The target is a holin from Caudoviricetes: MSATREYLRDFCKCWTWWATLTLLMALSCAVDLAINPSKDALAFTLMWAALTIVELNRKADKIYIELLESQIEELEAEQ

The starting nanobody, numbered sequentially along its chain, is: QVQLVESGGGSVQAGGSLRLSCAASGSISKIKAMAWFRQAPGKGREGVAVIDDGTYYADAVKGRFTISQDNAKNTLYLQMNSLKPEDTAMYYCAALKVDLFPSLLFHPEVYNYWGQGTQVTVSS

A model of the two together, with the target as the first chain:
């Protein structure tokens, strides 16, 4: 299995409806920036893009935490 | 606790087909993914196929093996077609209680529950 395809499937696992909403807001602000360039338009565009990245990381962390919790529970059950 | 029992192993000639079954019992409602692993003599366990919301295959078996599952999630199947002598191994059923990245689902160390295994032997 190619590394690129594997990473894409992992990436899709992190995608949530919140990520879709924040990406759409970032795209909307980017259009406004292109039409009416300003420091505020740039800041809002960057803010929404950053929130998309934060949401992806939050989901990735949640997945990893659940794995670790499951492994701890199994180890405690074995004692 | 989840118990897994494999069946359907045996001997076949190269180019033949086998269908493996894995019956799951116990607390099956918590299972998020199931998988088939195999272990050839003198080698470690390697992932063959995984099913959660989608299906995933090792490159060595892609196009030849098909993983499927009963809608009740009680039974996992592996249809093995066009078998080769290098497919000879002990095949294990595994189950996992957590929703995990597809890239990690081929790692045997993440799986909580294992069956006893069923031998598949492919002769030339």
């Amino acid at each position: 299995m190619s590394a690129t395809r594997e990473y894409l499937r992992d990436f899709c696992k992190c995608w949530t409806w919140w990520a879709t909403l924040t990406l759409l807001m970032a795209l909307s602000c980017a259009v406004d920036l292109a039409i009416n360039p300003s420091k505020d338009a740039l800041a809002f565009t960057l803010m929404w893009a950053a929130l998309t990245i934060v949401e992806l990381n939050r989901k990735a962390d949640k997945i990893y935490i659940e794995l670790l919790e499951s492994q701890i529970e199994e180890l405690e059950a074995e004692q | 606790q989840v118990q897994l029992v494999e069946s359907g192993g045996g001997s076949v000639q190269a180019g033949g087909s086998l269908r493996l079954s894995c019956a799951a019992s116990g607390s099956i409602s918590k299972i998020k993914a199931m998988a088939w692993f195999r272990q050839a003599p003198g080698k470690g366990r390697e992932g063959v196929a995984v099913i959660d919301d989608g299906t995933y295959y090792a490159d060595a078996v892609k196009g030849r093996f098909t993983i499927s599952q009963d809608n009740a999630k009680n039974t996992l199947y592996l249809q093995m077609n066009s078998l080769k002598p290098e497919d000879t191994a002990m095949y294990y059923c595994a189950a996992l209680k957590v929703d995990l990245f597809p890239s990690l689902l081929f790692h045997p160390e993440v799986y909580n529950y294992w069956g006893q295994g069923t031998q598949v032997t492919v002769s030339s």

All structures and outcomes here are computed predictions, judged at the binding interface, and none is measured.

## Design 1: positions 59, 101, 110 and 113

With p.Asp59Pro in CDR2 and p.Phe101Gly, p.Val110Ile and p.Tyr113Phe in CDR3, the nanobody ranks lower than the start. No reliable binding pose emerges. Phe101 originally rests against target Asp10, Lys13, Cys14, Ala60 and Ile63, which glycine has no side chain to cover. That may matter, but the changes also remove groups that hydrogen-bond to target Met1 and Glu74.

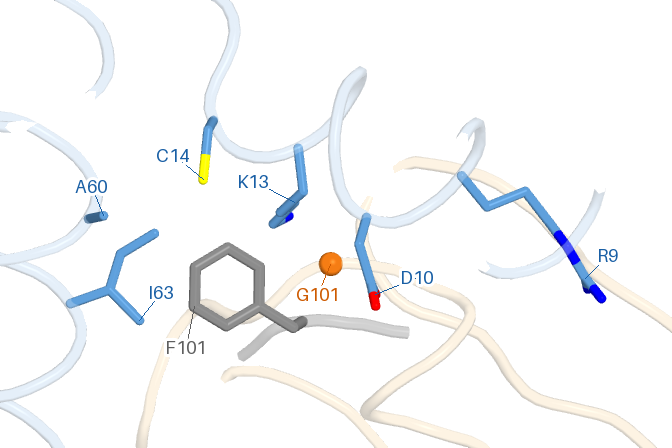
p.Phe101Gly near target Asp10, Cys14 and Ile63, with the old side chain gray, the new one orange and target residues blue. Each close-up shows one of several predicted models, with close polar atoms joined by dashes; a bond that most other predictions lack is treated as absent in the text.

## Design 2: position 100

The CDR3 change p.Leu100Phe is expected to enhance affinity greatly. Leucine reaches only target Leu67, whereas phenylalanine also lies against Ile63 and Tyr64. The larger ring probably covers this hydrophobic helix face more completely, although contacts also rearrange elsewhere. This design becomes the current lead.

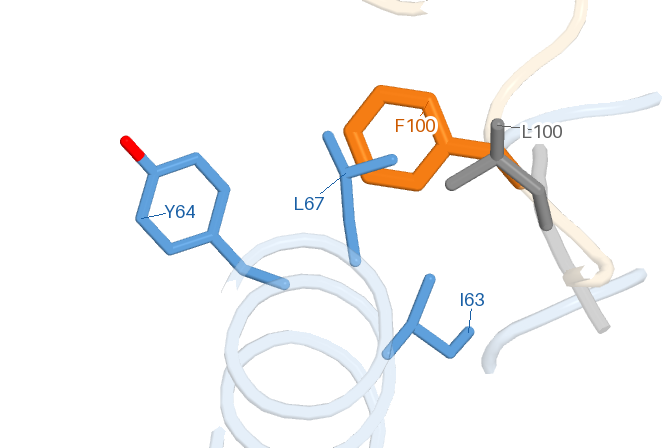
p.Leu100Phe beside target Ile63, Tyr64 and Leu67.

## Design 3: position 109

Adding p.Glu109Thr in CDR3 leaves predicted affinity about the same, and the change is not kept. A backbone hydrogen bond to target Gln71 fades to a glancing contact, suggesting that it contributes little here.

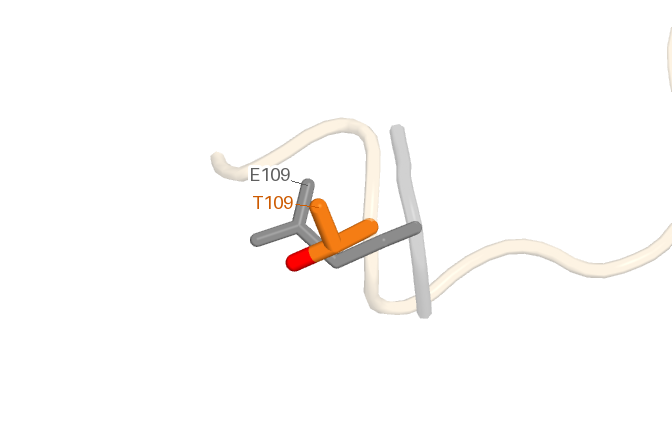
p.Glu109Thr, with no target residue near enough to draw.

## Design 4: position 52

With p.Asp52Phe in CDR2, the design ranks about level with the current lead, which stays. Both side chains merely graze target Lys13, so the ring apparently finds little surface to bury.

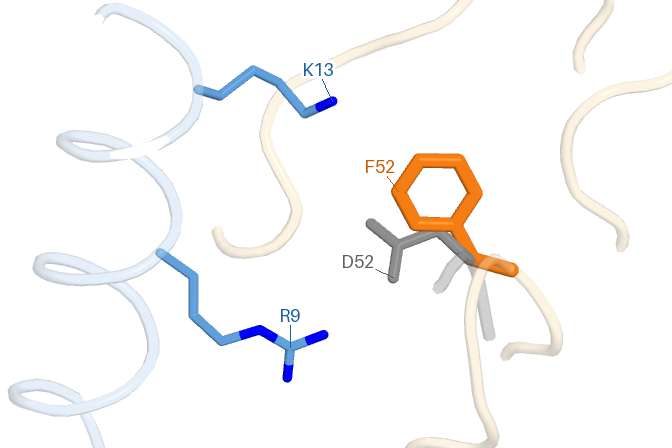
p.Asp52Phe near target Arg9 and Lys13.

## Design 5: positions 55, 59, 101 and 103

Combining p.Thr55Phe, p.Asp59Ser, p.Phe101Ile and p.Ser103Pro makes the modelled interface deteriorate sharply. The nanobody can no longer be placed reliably. Its Ser103 normally hydrogen-bonds to target Asp10 through both backbone and side chain, and proline can donate neither bond. Losing the Phe101 ring is another plausible cause.

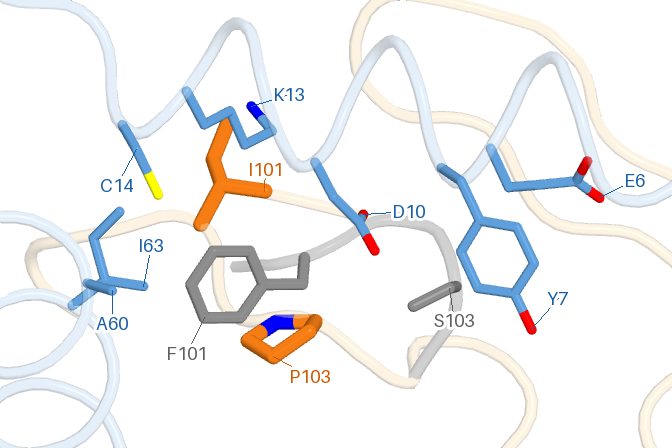
p.Phe101Ile and p.Ser103Pro, laid onto the earlier pose, near target Tyr7, Asp10 and Ile63.

## Design 6: positions 56, 97, 102 and 113

A design carrying p.Tyr56Lys in CDR2 and p.Lys97His, p.Pro102Arg and p.Tyr113Asn in CDR3 is expected to be a stronger binder. Lys56 trades tyrosine's contacts with target Arg5 and Arg9 for a salt bridge to Glu6. His97 hydrogen-bonds to target Glu74, where lysine had no stable partner, and Asn113 preserves tyrosine's hydrogen bond to that glutamate.

Arg102 adds contact with target Met1 and a backbone hydrogen bond to Asp10, despite approaching the like-charged Arg9. Binder Lys30 also gains a salt bridge to target Glu74. Better polar pairing may explain the gain, but this comparison cannot divide the credit. All four changes join Phe100 in the current lead.

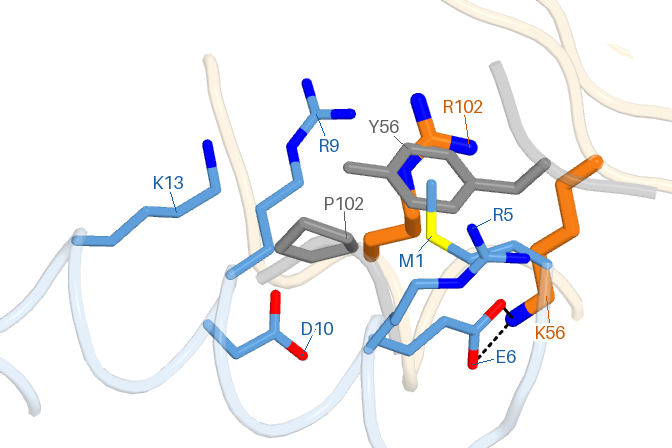
p.Pro102Arg and p.Tyr56Lys near target Met1, Glu6, Arg9 and Asp10.

## Design 7: position 101

With p.Phe101Ile alone, predicted affinity falls steeply. No dependable pose remains. Phenylalanine spans the target helices bearing Cys14 and Ile63, and the shorter, branched isoleucine probably cannot fill that space despite being hydrophobic.

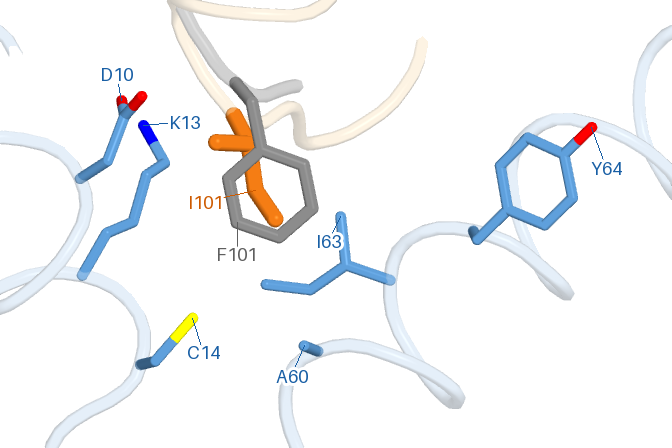
p.Phe101Ile among target Asp10, Lys13, Cys14, Ala60 and Ile63.

## Design 8: positions 53, 96, 98 and 104

The set p.Asp53Lys, p.Leu96Asn, p.Val98Ile and p.Leu104Val ranks far lower than the current lead. Its pose is uncertain. Asp53 in CDR2 had formed a salt bridge with target Arg9, so lysine could turn attraction into repulsion. Disturbing binder positions 96 and 98, beside target Leu67, may also contribute.

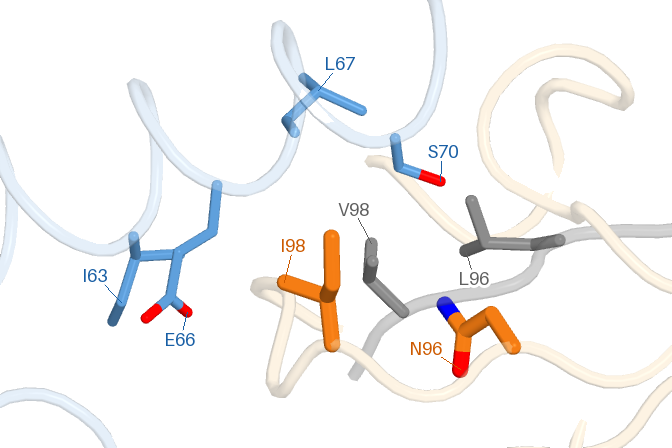
p.Val98Ile and p.Leu96Asn near target Glu66, Leu67 and Ser70.

## Design 9: positions 30, 53, 101 and 103

Together, p.Lys30Trp, p.Asp53Glu, p.Phe101Trp and p.Ser103Arg are expected to reduce affinity greatly. No convincing complex is predicted. Trp30 in CDR1 cannot keep the salt bridge to target Glu74, and the bulkier residues at 101 and 103 may crowd the area around target Asp10.

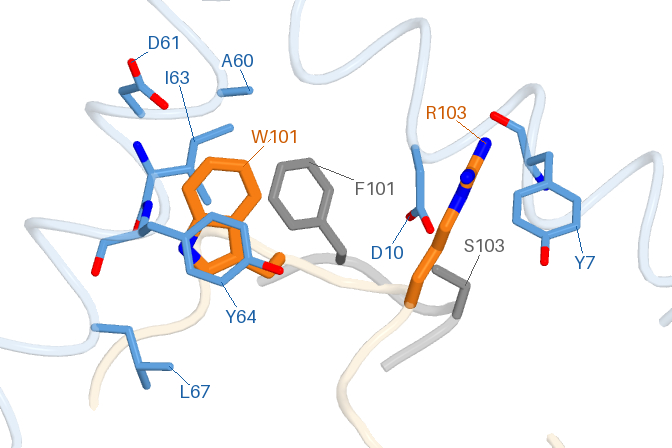
p.Phe101Trp and p.Ser103Arg, laid onto the earlier pose, near target Tyr7, Asp10 and Tyr64.

## Design 10: positions 30, 52, 96 and 102

After p.Lys30Leu, p.Asp52Gly, p.Leu96Phe and p.Arg102Ser, the modelled interface deteriorates severely. Salt bridges to target Glu74 and Arg9 disappear, and Ser102 retains only the backbone bond to target Asp10. Phe96 now presses against target Leu67, apparently too little to compensate.

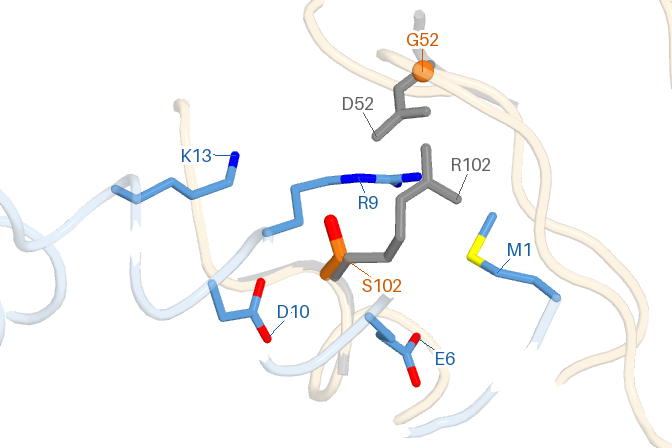
p.Arg102Ser and p.Asp52Gly near target Glu6, Arg9 and Asp10.

## Design 11: positions 30, 56, 102 and 103

With p.Lys30Asn, p.Lys56Tyr, p.Arg102Tyr and p.Ser103His, the nanobody is expected to be a much weaker binder. Both tyrosines hydrogen-bond to target Arg9, and His103 keeps serine's contacts. However, the salt bridges to target Glu6 and Glu74 vanish, as does binder His97's hold on the latter. The new neutral bonds may be poor substitutes.

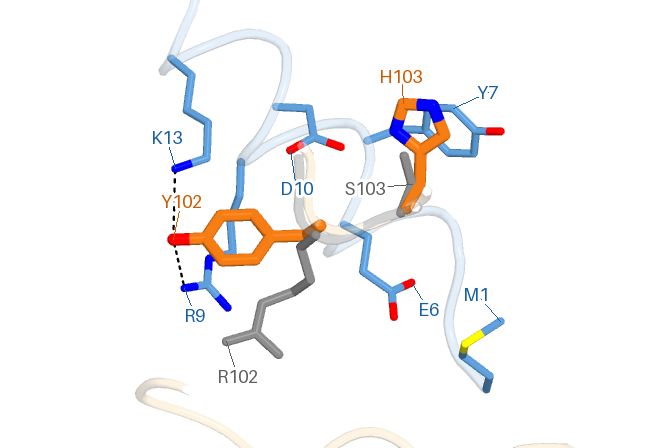
p.Arg102Tyr and p.Ser103His near target Tyr7, Arg9 and Asp10.

## Design 12: positions 52, 53, 100 and 102

The changes p.Asp52Glu, p.Asp53Asn, p.Phe100Leu and p.Arg102Ser make predicted affinity fall. The longer Glu52 pairs with target Lys13 as well as Arg9, but neutral Asn53 loses its salt bridge and Ser102 covers less than arginine. Leu100 gives up target Ile63 and Tyr64, a likely cost given design 2.

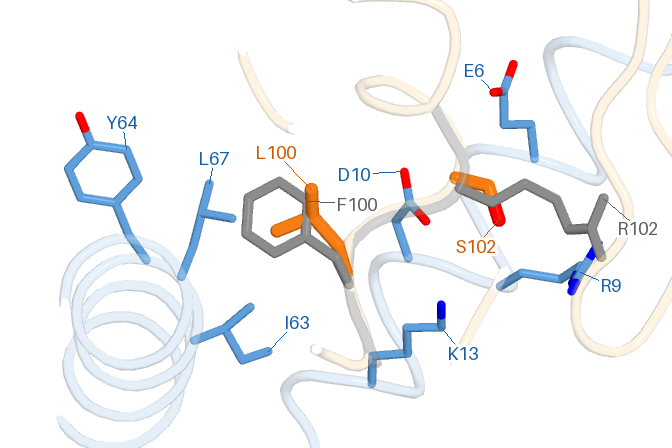
p.Arg102Ser and p.Phe100Leu near target Glu6, Asp10, Tyr64 and Leu67.

## Design 13: positions 56, 100, 102 and 109

Restoring starting residues through p.Lys56Tyr, p.Phe100Leu and p.Arg102Pro, alongside p.Glu109Ser, gives a design that ranks far lower. The nanobody shifts on the target, losing salt bridges to target Glu6 and Glu74, while Leu100 again reaches only target Leu67. These losses probably add up.

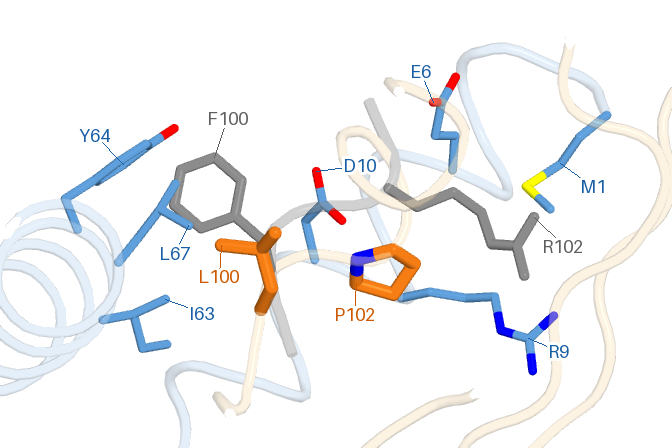
p.Arg102Pro and p.Phe100Leu near target Arg9, Asp10 and Leu67.

## Design 14: positions 96, 101, 102 and 110

Introducing p.Leu96Gln, p.Phe101Asp, p.Arg102Tyr and p.Val110Tyr into CDR3 is expected to reduce affinity sharply. The pose is too uncertain to assign new contacts. Asp101 would bring negative charge into a partly hydrophobic site beside target Asp10, a plausible cause that this design does not isolate.

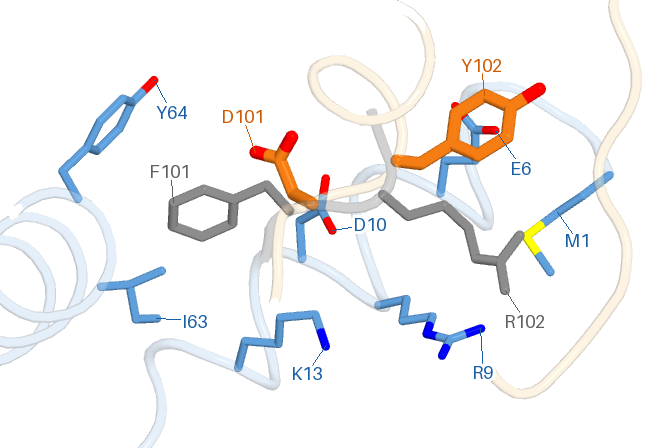
p.Phe101Asp and p.Arg102Tyr, laid onto the earlier pose, near target Arg9, Asp10 and Ile63.

## Design 15: position 100

The single change p.Phe100Glu is expected to give a far weaker binder. No trustworthy pose is found. The ring had covered target Ile63, Tyr64 and Leu67, a patch that probably cannot repay the cost of stripping water from a carboxylate.

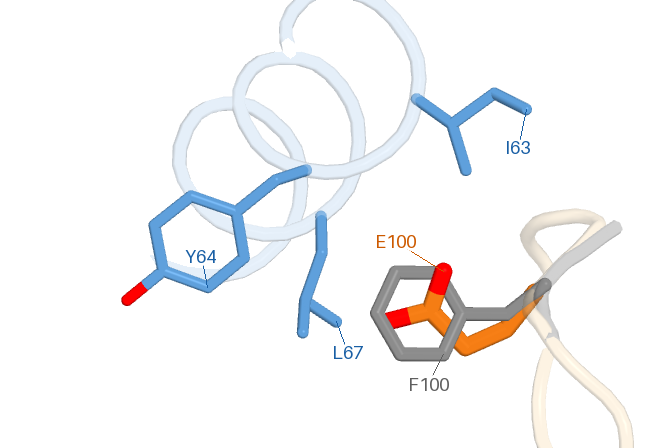
p.Phe100Glu beside target Ile63, Tyr64 and Leu67.

## Design 16: position 98

With p.Val98Thr in CDR3, predicted affinity is essentially unchanged, and the current lead stays. Valine sits against target Leu67, while threonine only brushes Glu66, Leu67 and Ser70. Their similar size and branching may explain the tolerance.

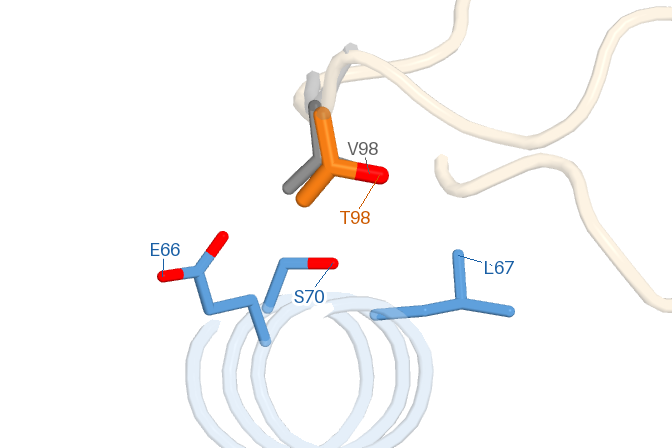
p.Val98Thr near target Glu66, Leu67 and Ser70.

## Design 17: position 56

On its own, p.Lys56Tyr makes the modelled interface deteriorate. Tyrosine leans on target Met1 and forfeits the salt bridge to Glu6. This isolates a benefit of lysine in the current lead, most likely its charge pairing.

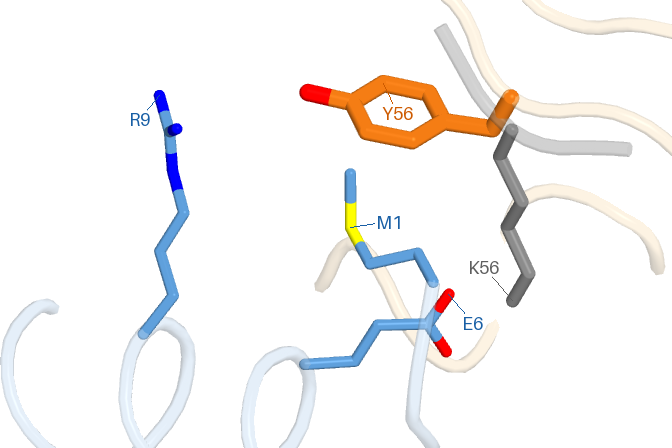
p.Lys56Tyr near target Met1, Glu6 and Arg9.

## Design 18: position 98

The p.Val98Gln design ranks lower than the current lead. Glutamine keeps contact with target Leu67 and adds Glu66, so the contacts do not explain the drop. Since threonine is tolerated, length or shape may matter more than polarity.

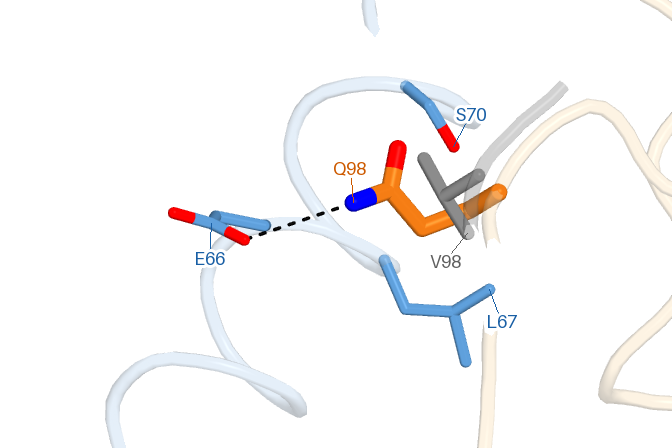
p.Val98Gln near target Glu66, Leu67 and Ser70.

## What the predictions favor

Design 6 is the best overall, carrying p.Tyr56Lys, p.Lys97His, p.Leu100Phe, p.Pro102Arg and p.Tyr113Asn. It ranks far higher than the start, and its interface is predicted with moderate confidence.

Its sequence is: QVQLVESGGGSVQAGGSLRLSCAASGSISKIKAMAWFRQAPGKGREGVAVIDDGTKYADAVKGRFTISQDNAKNTLYLQMNSLKPEDTAMYYCAALHVDFFRSLLFHPEVYNNWGQGTQVTVSS

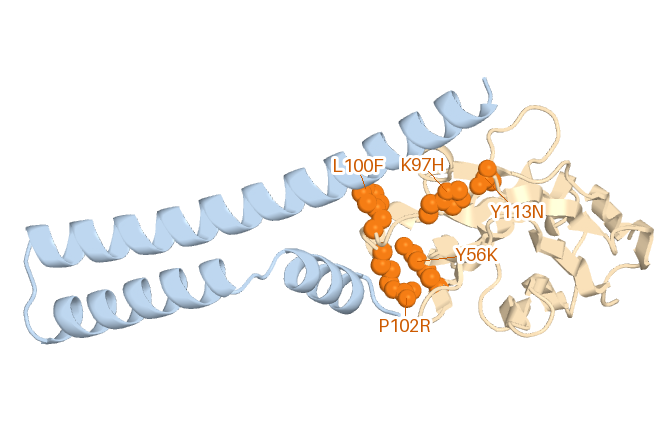
The final complex, with the target pale blue, the binder pale orange and side chains that differ from the start as orange spheres.

The predictions favor adjacent phenylalanines in CDR3, each supported by single changes. Phe100 covers target Ile63, Tyr64 and Leu67, while Phe101 reaches from target Asp10 and Cys14 across to Ala60 and Ile63. Nearby, binder position 98 suits a compact valine or threonine.

Around this core, they favor complementary charges and hydrogen bonds, most clearly Lys56 opposite target Glu6. The best design also pairs Asp52 and Asp53 with target Arg9, Asp99 with target Lys13, and Ser103 and the Arg102 backbone with target Asp10. Its Lys30, His97 and Asn113 surround target Glu74. The individual worth of these further pairings is untested in that design.

The predictions argue against leucine or negative charge at binder position 100, replacing Phe101, glutamine at 98, and combinations that strip away the surrounding salt bridges.